The target was a PH domain-containing protein from Cyanophyceae: MTTHFPQFALNFATGSASFSLSPEAAQQWHKALQILLERLKIRSRQQPQEPVEFRYPTEDFSLEMFCNPNIWAGPHAAKVLVTLKTKVLRLSTEVEFSRLQEDLSQYLESLT

The starting binder was a nanobody of 118 residues: EVQLVESGGRLVRTGGSLRLSCAASGSISSFDYVGWFRQAPGKEREVVALINLDIDSPWHADFVKGRFTISRDNAKNTVYLQMNSLKPEDTAVYYCAAMYLRSPESYWGQGTQVTVSS

Residues are numbered sequentially along each chain, not by an antibody scheme. The site combined a strand surface bearing target F66, L81 and E94 with a hydrophobic patch formed by helical I71 and the adjoining loop residue W72. The binder's CDR1 and CDR2 loops lay against I71 and hydrogen-bonded to E94, while CDR3 covered F66 and made backbone hydrogen bonds to target N68.

All structures and outcomes here came from computation rather than measurement. Each trial mutated the best design so far, called the template, and was judged against it.

Trial 1 made S103P in CDR3, where the serine's backbone had hydrogen-bonded to target N68. Introduced into the binder, the mutation severely compromised predicted affinity, and it was discarded. The variant could not be placed reliably on the target. Proline lacks an amide hydrogen and restricts the backbone, so it probably disturbed the geometry needed for that bond.

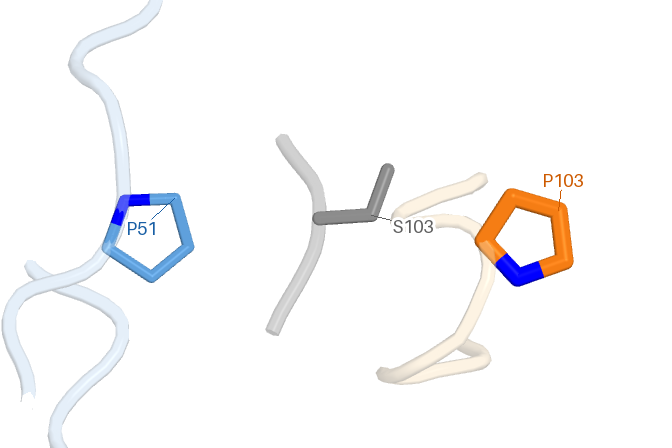
Binder S103P is overlaid on the template's pose near target P51, with the old side chain gray, the new one orange and target residues blue. Throughout, dashed lines are the polar contacts of just the one model drawn; only those that persist from model to model count as bonds in the text.

Trial 2 made P58T at a CDR2 position with no persistent target contact. The mutation was predicted to enhance affinity, and the variant became the template. Threonine made no lasting contact either, but neighboring binder S57 gained a hydrogen bond to target E94. The benefit was probably indirect, with removal of the proline letting the loop settle differently.

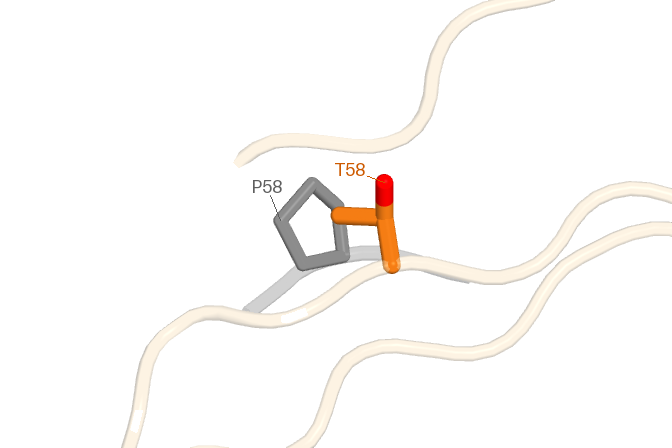
Binder P58T is shown with no target residue close enough to be drawn.

Trial 3 made S57K, replacing the serine that now bonded to target E94. Modelled binding fell sharply relative to the template, which was retained. The lysine found no steady partner on the target. Although its charge complemented glutamate, it may have been too long and flexible to use the spot that a short hydroxyl side chain had reached.

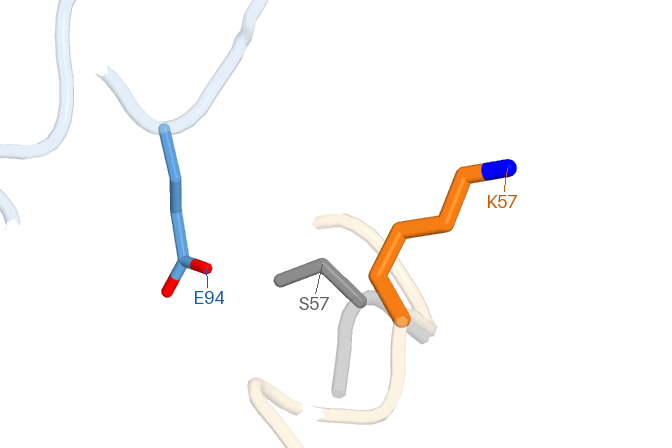
Binder S57K is shown beside target E94.

Trial 4 combined S57V in CDR2 with Y100N in CDR3. The serine had bonded to target E94, and the tyrosine's backbone to target N68. The variant was expected to bind far more weakly than the template and was dropped. No dependable binding pose emerged. Valine removed a hydroxyl and asparagine an aromatic ring that may have supported CDR3, but the two effects could not be separated.

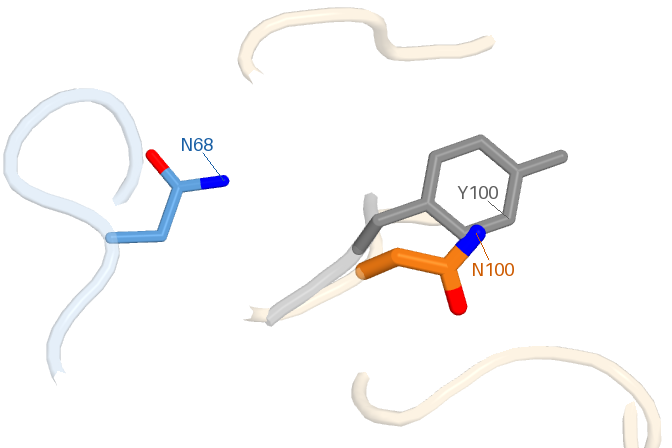
Binder Y100N is shown beside target N68.

Trial 5 paired D54L in CDR2 with M99I in CDR3. The aspartate had formed a salt bridge with target R90, and the methionine had rested on target I71. Together the mutations improved predicted affinity, and both entered the template.

Binder L54 now lay against target L81, as did binder I55, while I99 kept the contact with target I71. Binder L50 lost its contact with I71, and binder S57 its bond to target E94. Extra hydrophobic cover around L81 may have outweighed the lost polar interactions, or the less flexible isoleucine may have suited I71 better. Neither mutation was tested alone.

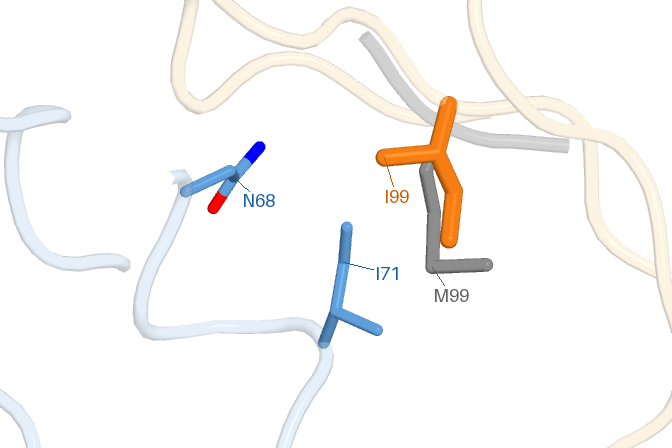
Binder M99I is shown with target N68 and I71.

Trial 6 made P104Y in CDR3, where the proline had nestled against target loop residues P48, E50 and P51. The prediction classed this mutation as strongly affinity-reducing, and the template stood. Tyrosine still met P48 and E50 but no longer P51. Its large ring probably fitted this loop less comfortably than a compact side chain did.

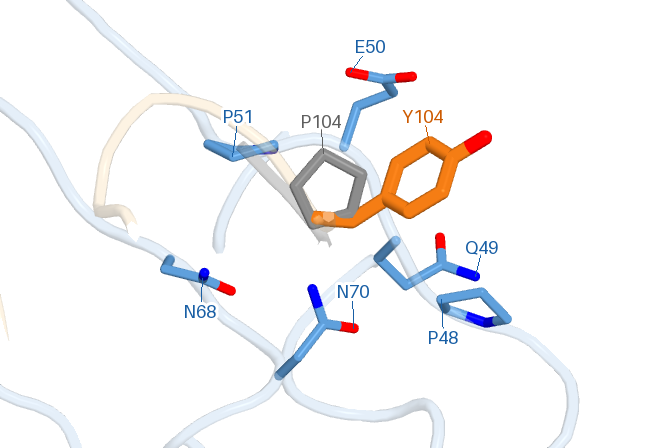
Binder P104Y is shown with target P48, Q49, E50, P51, N68 and N70.

Trial 7 combined S57T with P104T. By then the serine had no steady target contact, whereas the proline still touched target P48, E50 and P51. Computed binding rose relative to the template, and both mutations were carried forward. Binder T57 only grazed target E94, and T104 rested against target P48 and E50. These contacts did not clearly explain the gain. They did suggest that the earlier tyrosine had suffered more from its bulk than from losing P51, since threonine lost that contact too.

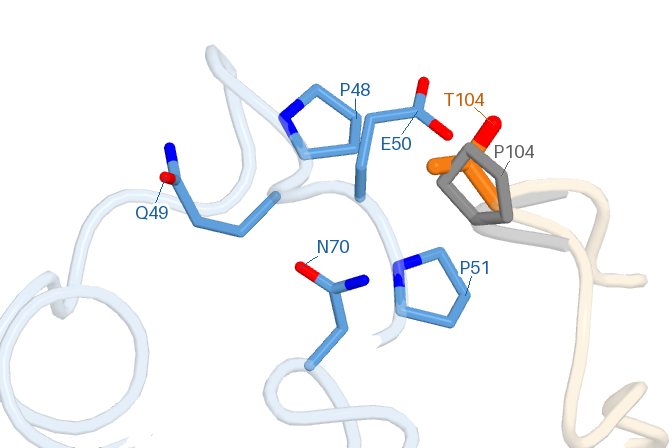
Binder P104T is shown with target P48, Q49, E50, P51 and N70.

Trial 8 made R102I and T104Y in CDR3. The arginine had lain against target F66, close to the like charge of target R55, and the threonine against target P48 and E50. The variant was expected to bind much less tightly than the template and was set aside. Binder I102 kept the F66 contact, and Y104 spread across target P48, Q49, E50 and P51. Broader contact and relief of an apparent repulsion were thus not enough. Tyrosine at 104 had already been costly alone, although losing the arginine may have contributed.

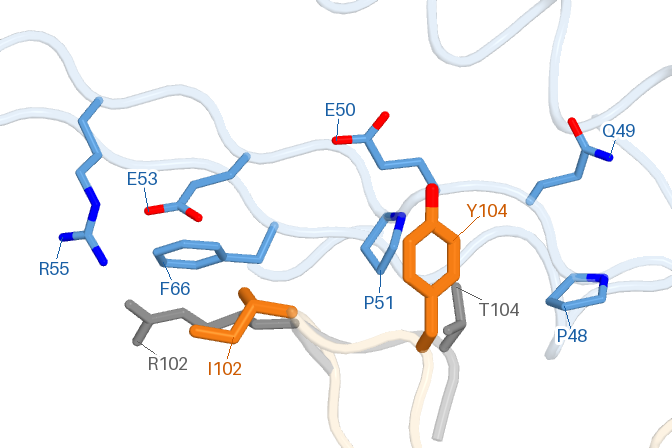
Binder R102I and T104Y are shown with target P48, Q49, E50, P51, E53, R55 and F66.

Trial 9 paired I28L, at a CDR1 position without steady target contact, with R102G, which removed the side chain beside target F66 and R55. Predicted affinity was badly compromised, and neither mutation was kept. The variant had no trustworthy placement. Glycine was the likelier cause, because it could not cover F66 and would loosen CDR3, but an effect of I28L on the binder's own structure was not excluded.

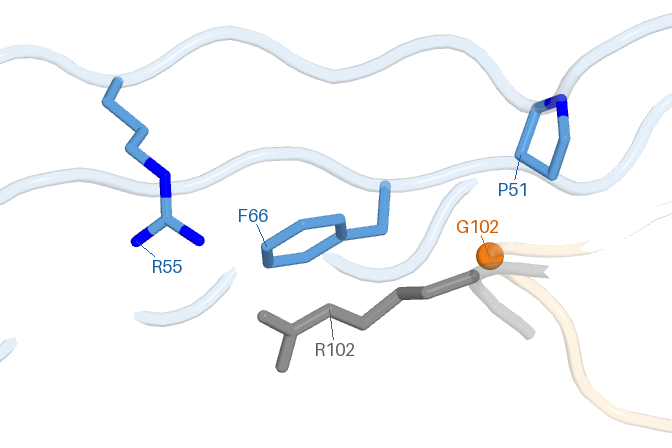
Binder R102G is overlaid on the template's pose near target P51, R55 and F66.

Trial 10 combined T57E with L101Q. The threonine had brushed target E94, while the CDR3 leucine had sat against target F66, C67 and L81. The pair was computed to be strongly affinity-reducing and was rejected. The bound arrangement was too uncertain to interpret. Either change was plausibly harmful, since glutamate would bring a negative charge toward E94 and glutamine would put a polar amide on a hydrophobic surface.

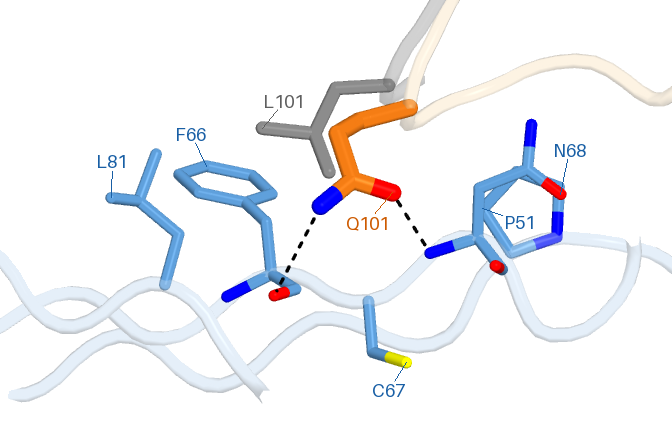
Binder L101Q is shown with target P51, F66, C67, N68 and L81.

Trial 11 made T57S and R102Y, altering the light contact with target E94 and the residue next to target F66 and R55. Modelled binding dropped far below that of the template, which remained in place. Serine still skimmed E94, and tyrosine still covered F66, so the contacts offered little explanation. The reversion may have undone part of the gain in trial 7, or arginine may have supplied something that an aromatic ring could not.

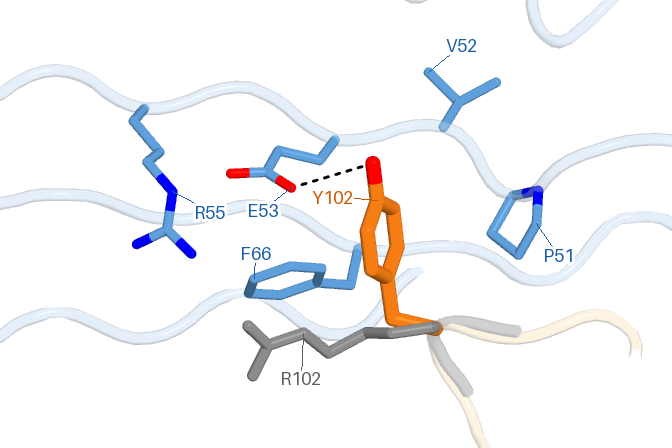
Binder R102Y is shown with target P51, V52, E53, R55 and F66.

Trial 12 made I99T, where the isoleucine had leaned on target I71. The variant was expected to bind much more weakly than the template and was not retained. Threonine still reached I71, and binder N52 gained close contact with target E94. Both side chains branch at the beta carbon, but threonine is smaller and polar, so the loss suggested that I71 needed a more fully hydrophobic partner.

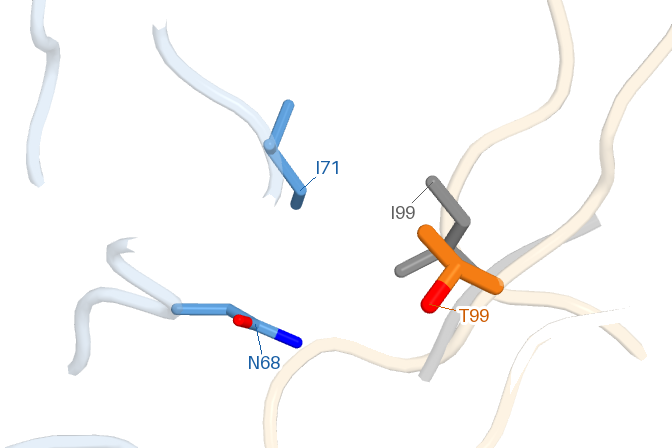
Binder I99T is shown with target N68 and I71.

Trial 13 combined Y33R in CDR1 with L54F in CDR2. The tyrosine had touched target I71 and hydrogen-bonded to target E94, while the leucine in this template only just reached target L81. Together the mutations greatly lowered predicted affinity, leaving the template unchanged. No convincing complex was obtained. Arginine might have paired with E94 but was probably a poor substitute for a ring against I71, and phenylalanine may have crowded CDR2.

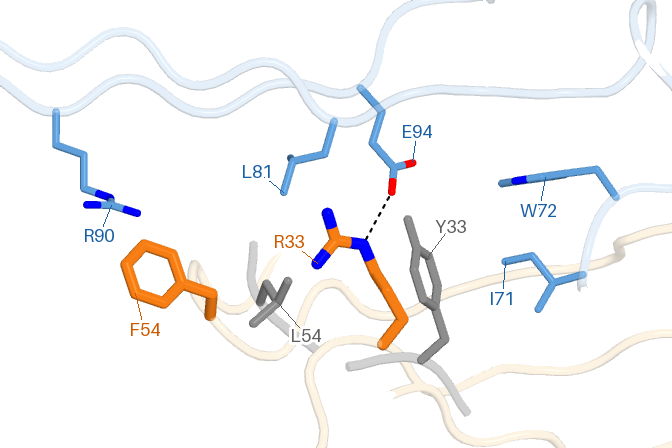
Binder Y33R and L54F are shown with target I71, W72, L81, R90 and E94.

Trial 14 paired N52D with R102A. The CDR2 asparagine had hydrogen-bonded to target E94, and the arginine had covered target F66. The prediction marked the pair as severely affinity-reducing, and both were discarded. The variant's position on the target was uncertain. Aspartate would replace a hydrogen-bond donor with a charge that repels E94, while alanine would leave F66 more exposed, and either could have accounted for the loss.

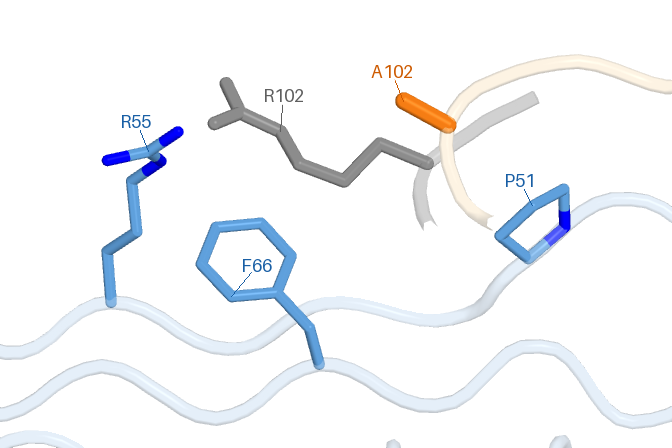
Binder R102A is overlaid on the template's pose near target P51, R55 and F66.

Trial 15 made I55N in CDR2, where the isoleucine had lain across target strand residues L81, S92 and T93. Computed binding fell steeply against the template, which was kept. No reliable pose was found. Because asparagine is broadly similar in size but polar, the result pointed to a need for hydrophobic contact here.

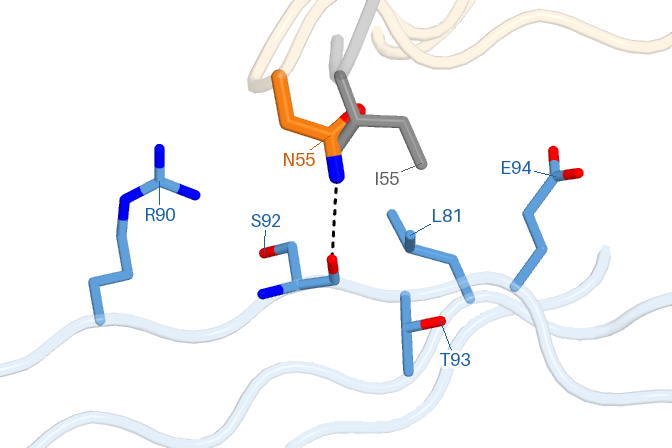
Binder I55N is shown with target L81, R90, S92, T93 and E94.

Trial 16 made I55W at the same contact with target L81, S92 and T93. The variant was expected to bind far less tightly than the template, so isoleucine stayed. Again the complex could not be modelled with confidence. Tryptophan offered ample hydrophobic surface but was probably too large. With the asparagine result, this implied that both size and polarity mattered at binder position 55.

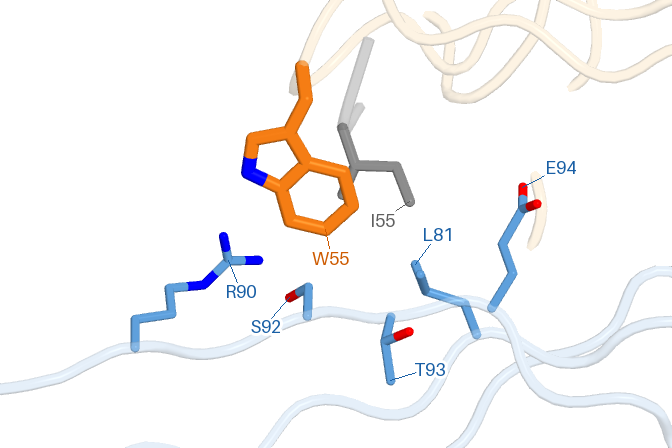
Binder I55W is shown with target L81, R90, S92, T93 and E94.

Trial 17 combined I99F and R102G, replacing CDR3 residues that had contacted target I71 and F66, respectively. Predicted affinity was heavily compromised, and the pair was dropped. Phenylalanine still met I71, but glycine left F66 and made only glancing contact with target P51. Binder L101 also lost its hold on target L81. A larger residue at 99, a more flexible backbone at 102, or both may have shifted the loop.

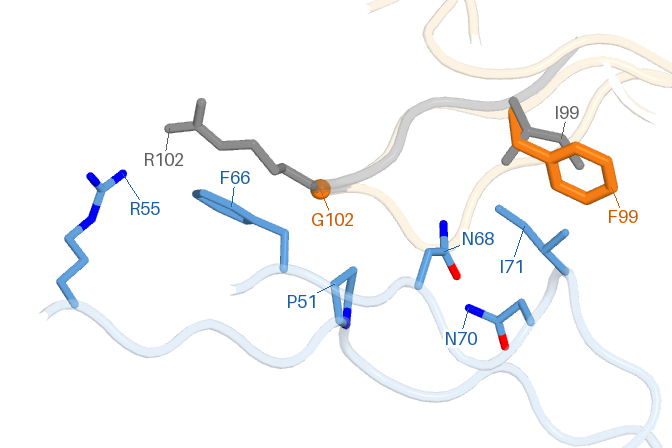
Binder I99F and R102G are shown with target P51, R55, F66, N68, N70 and I71.

Trial 18 made Y33F and L54I. The tyrosine had contacted target I71 and bonded to target E94, and the leucine had lightly touched target L81. The pair was predicted to be roughly affinity-neutral, and the template was not replaced. Phenylalanine kept the I71 contact without the hydrogen bond, while isoleucine settled against L81. Either the tyrosine hydroxyl contributed little, or closer contact at binder position 54 offset its loss.

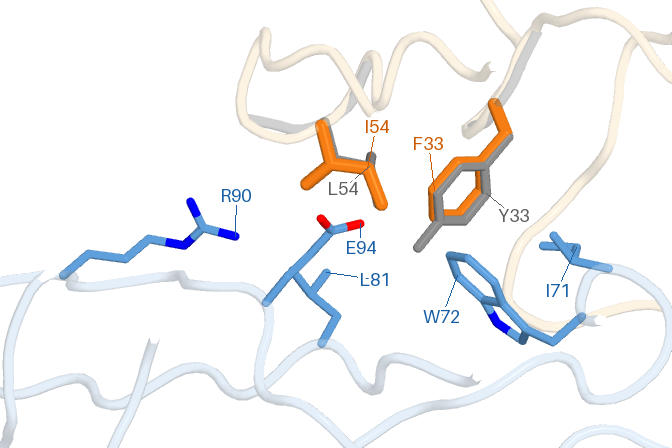
Binder Y33F and L54I are shown with target I71, W72, L81, R90 and E94.

Trial 19 paired L50F in CDR2 with L101M in CDR3. The first leucine had touched target I71 and W72, and the second target F66, C67 and L81. Modelled binding declined relative to the template, and neither mutation was adopted. Both new residues kept those partners, and binder V47, L54 and I55 gained contact with target A73, L81 and E94, respectively. Binder Y33, however, lost its bond to E94. Since that bond had also vanished in the neutral trial 18, a subtler misfit of the new side chains may have been involved.

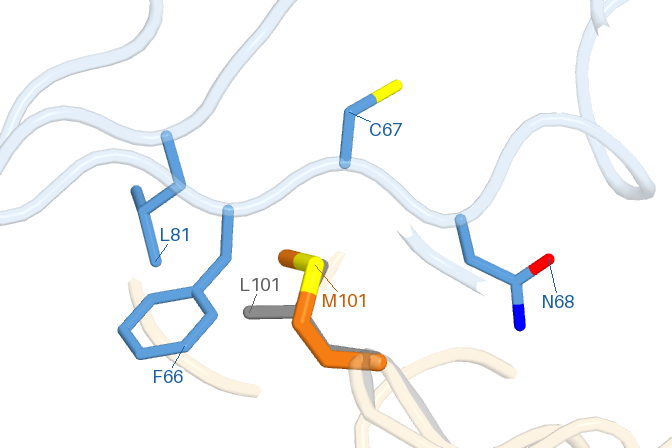
Binder L101M is shown with target F66, C67, N68 and L81.

The best design overall was the template established in trial 7, carrying D54L, S57T, P58T, M99I and P104T. It was predicted to bind far better than the starting nanobody, and its interface was modelled with confidence.

Its sequence was: EVQLVESGGRLVRTGGSLRLSCAASGSISSFDYVGWFRQAPGKEREVVALINLLIDTTWHADFVKGRFTISRDNAKNTVYLQMNSLKPEDTAVYYCAAIYLRSTESYWGQGTQVTVSS

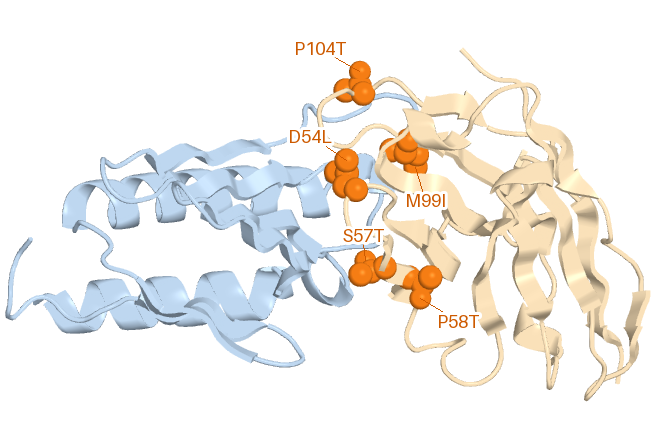
The final complex is shown with the target pale blue, the binder pale orange and the side chains that differ from the start as orange spheres.

For this target, the predictions favored a hydrophobic interface built from closely fitting side chains. Binder Y33, F37, L50 and I99 gathered around target I71, with binder L50 and W59 against target W72. On the strands, binder I55 covered target L81, S92 and T93, and binder L101 covered target F66, C67 and L81. Medium-sized aliphatic residues fared best at binder positions 50, 54, 55, 99 and 101, with the clearest evidence coming from single mutations at 55 and 99. An aromatic ring appeared to suit position 33.

Around this core, the favored design kept a hydrogen-bond donor at binder N52 for target E94, and backbone bonds from binder Y100 and S103 to target N68. It had compact threonines at binder positions 57, 58 and 104. It also kept binder R102 against target F66 despite the nearby positive charge. Every variant lacking that arginine was predicted to bind far more weakly, although each carried a second mutation.

The predictions argued most directly against polar residues at binder positions 55 and 99, large rings at 55 and 104, lysine at 57 and proline at 103. Paired mutations also cautioned against acidic residues facing target E94 and a polar residue at binder position 101. Added bulk was not favored merely because it touched more of the target.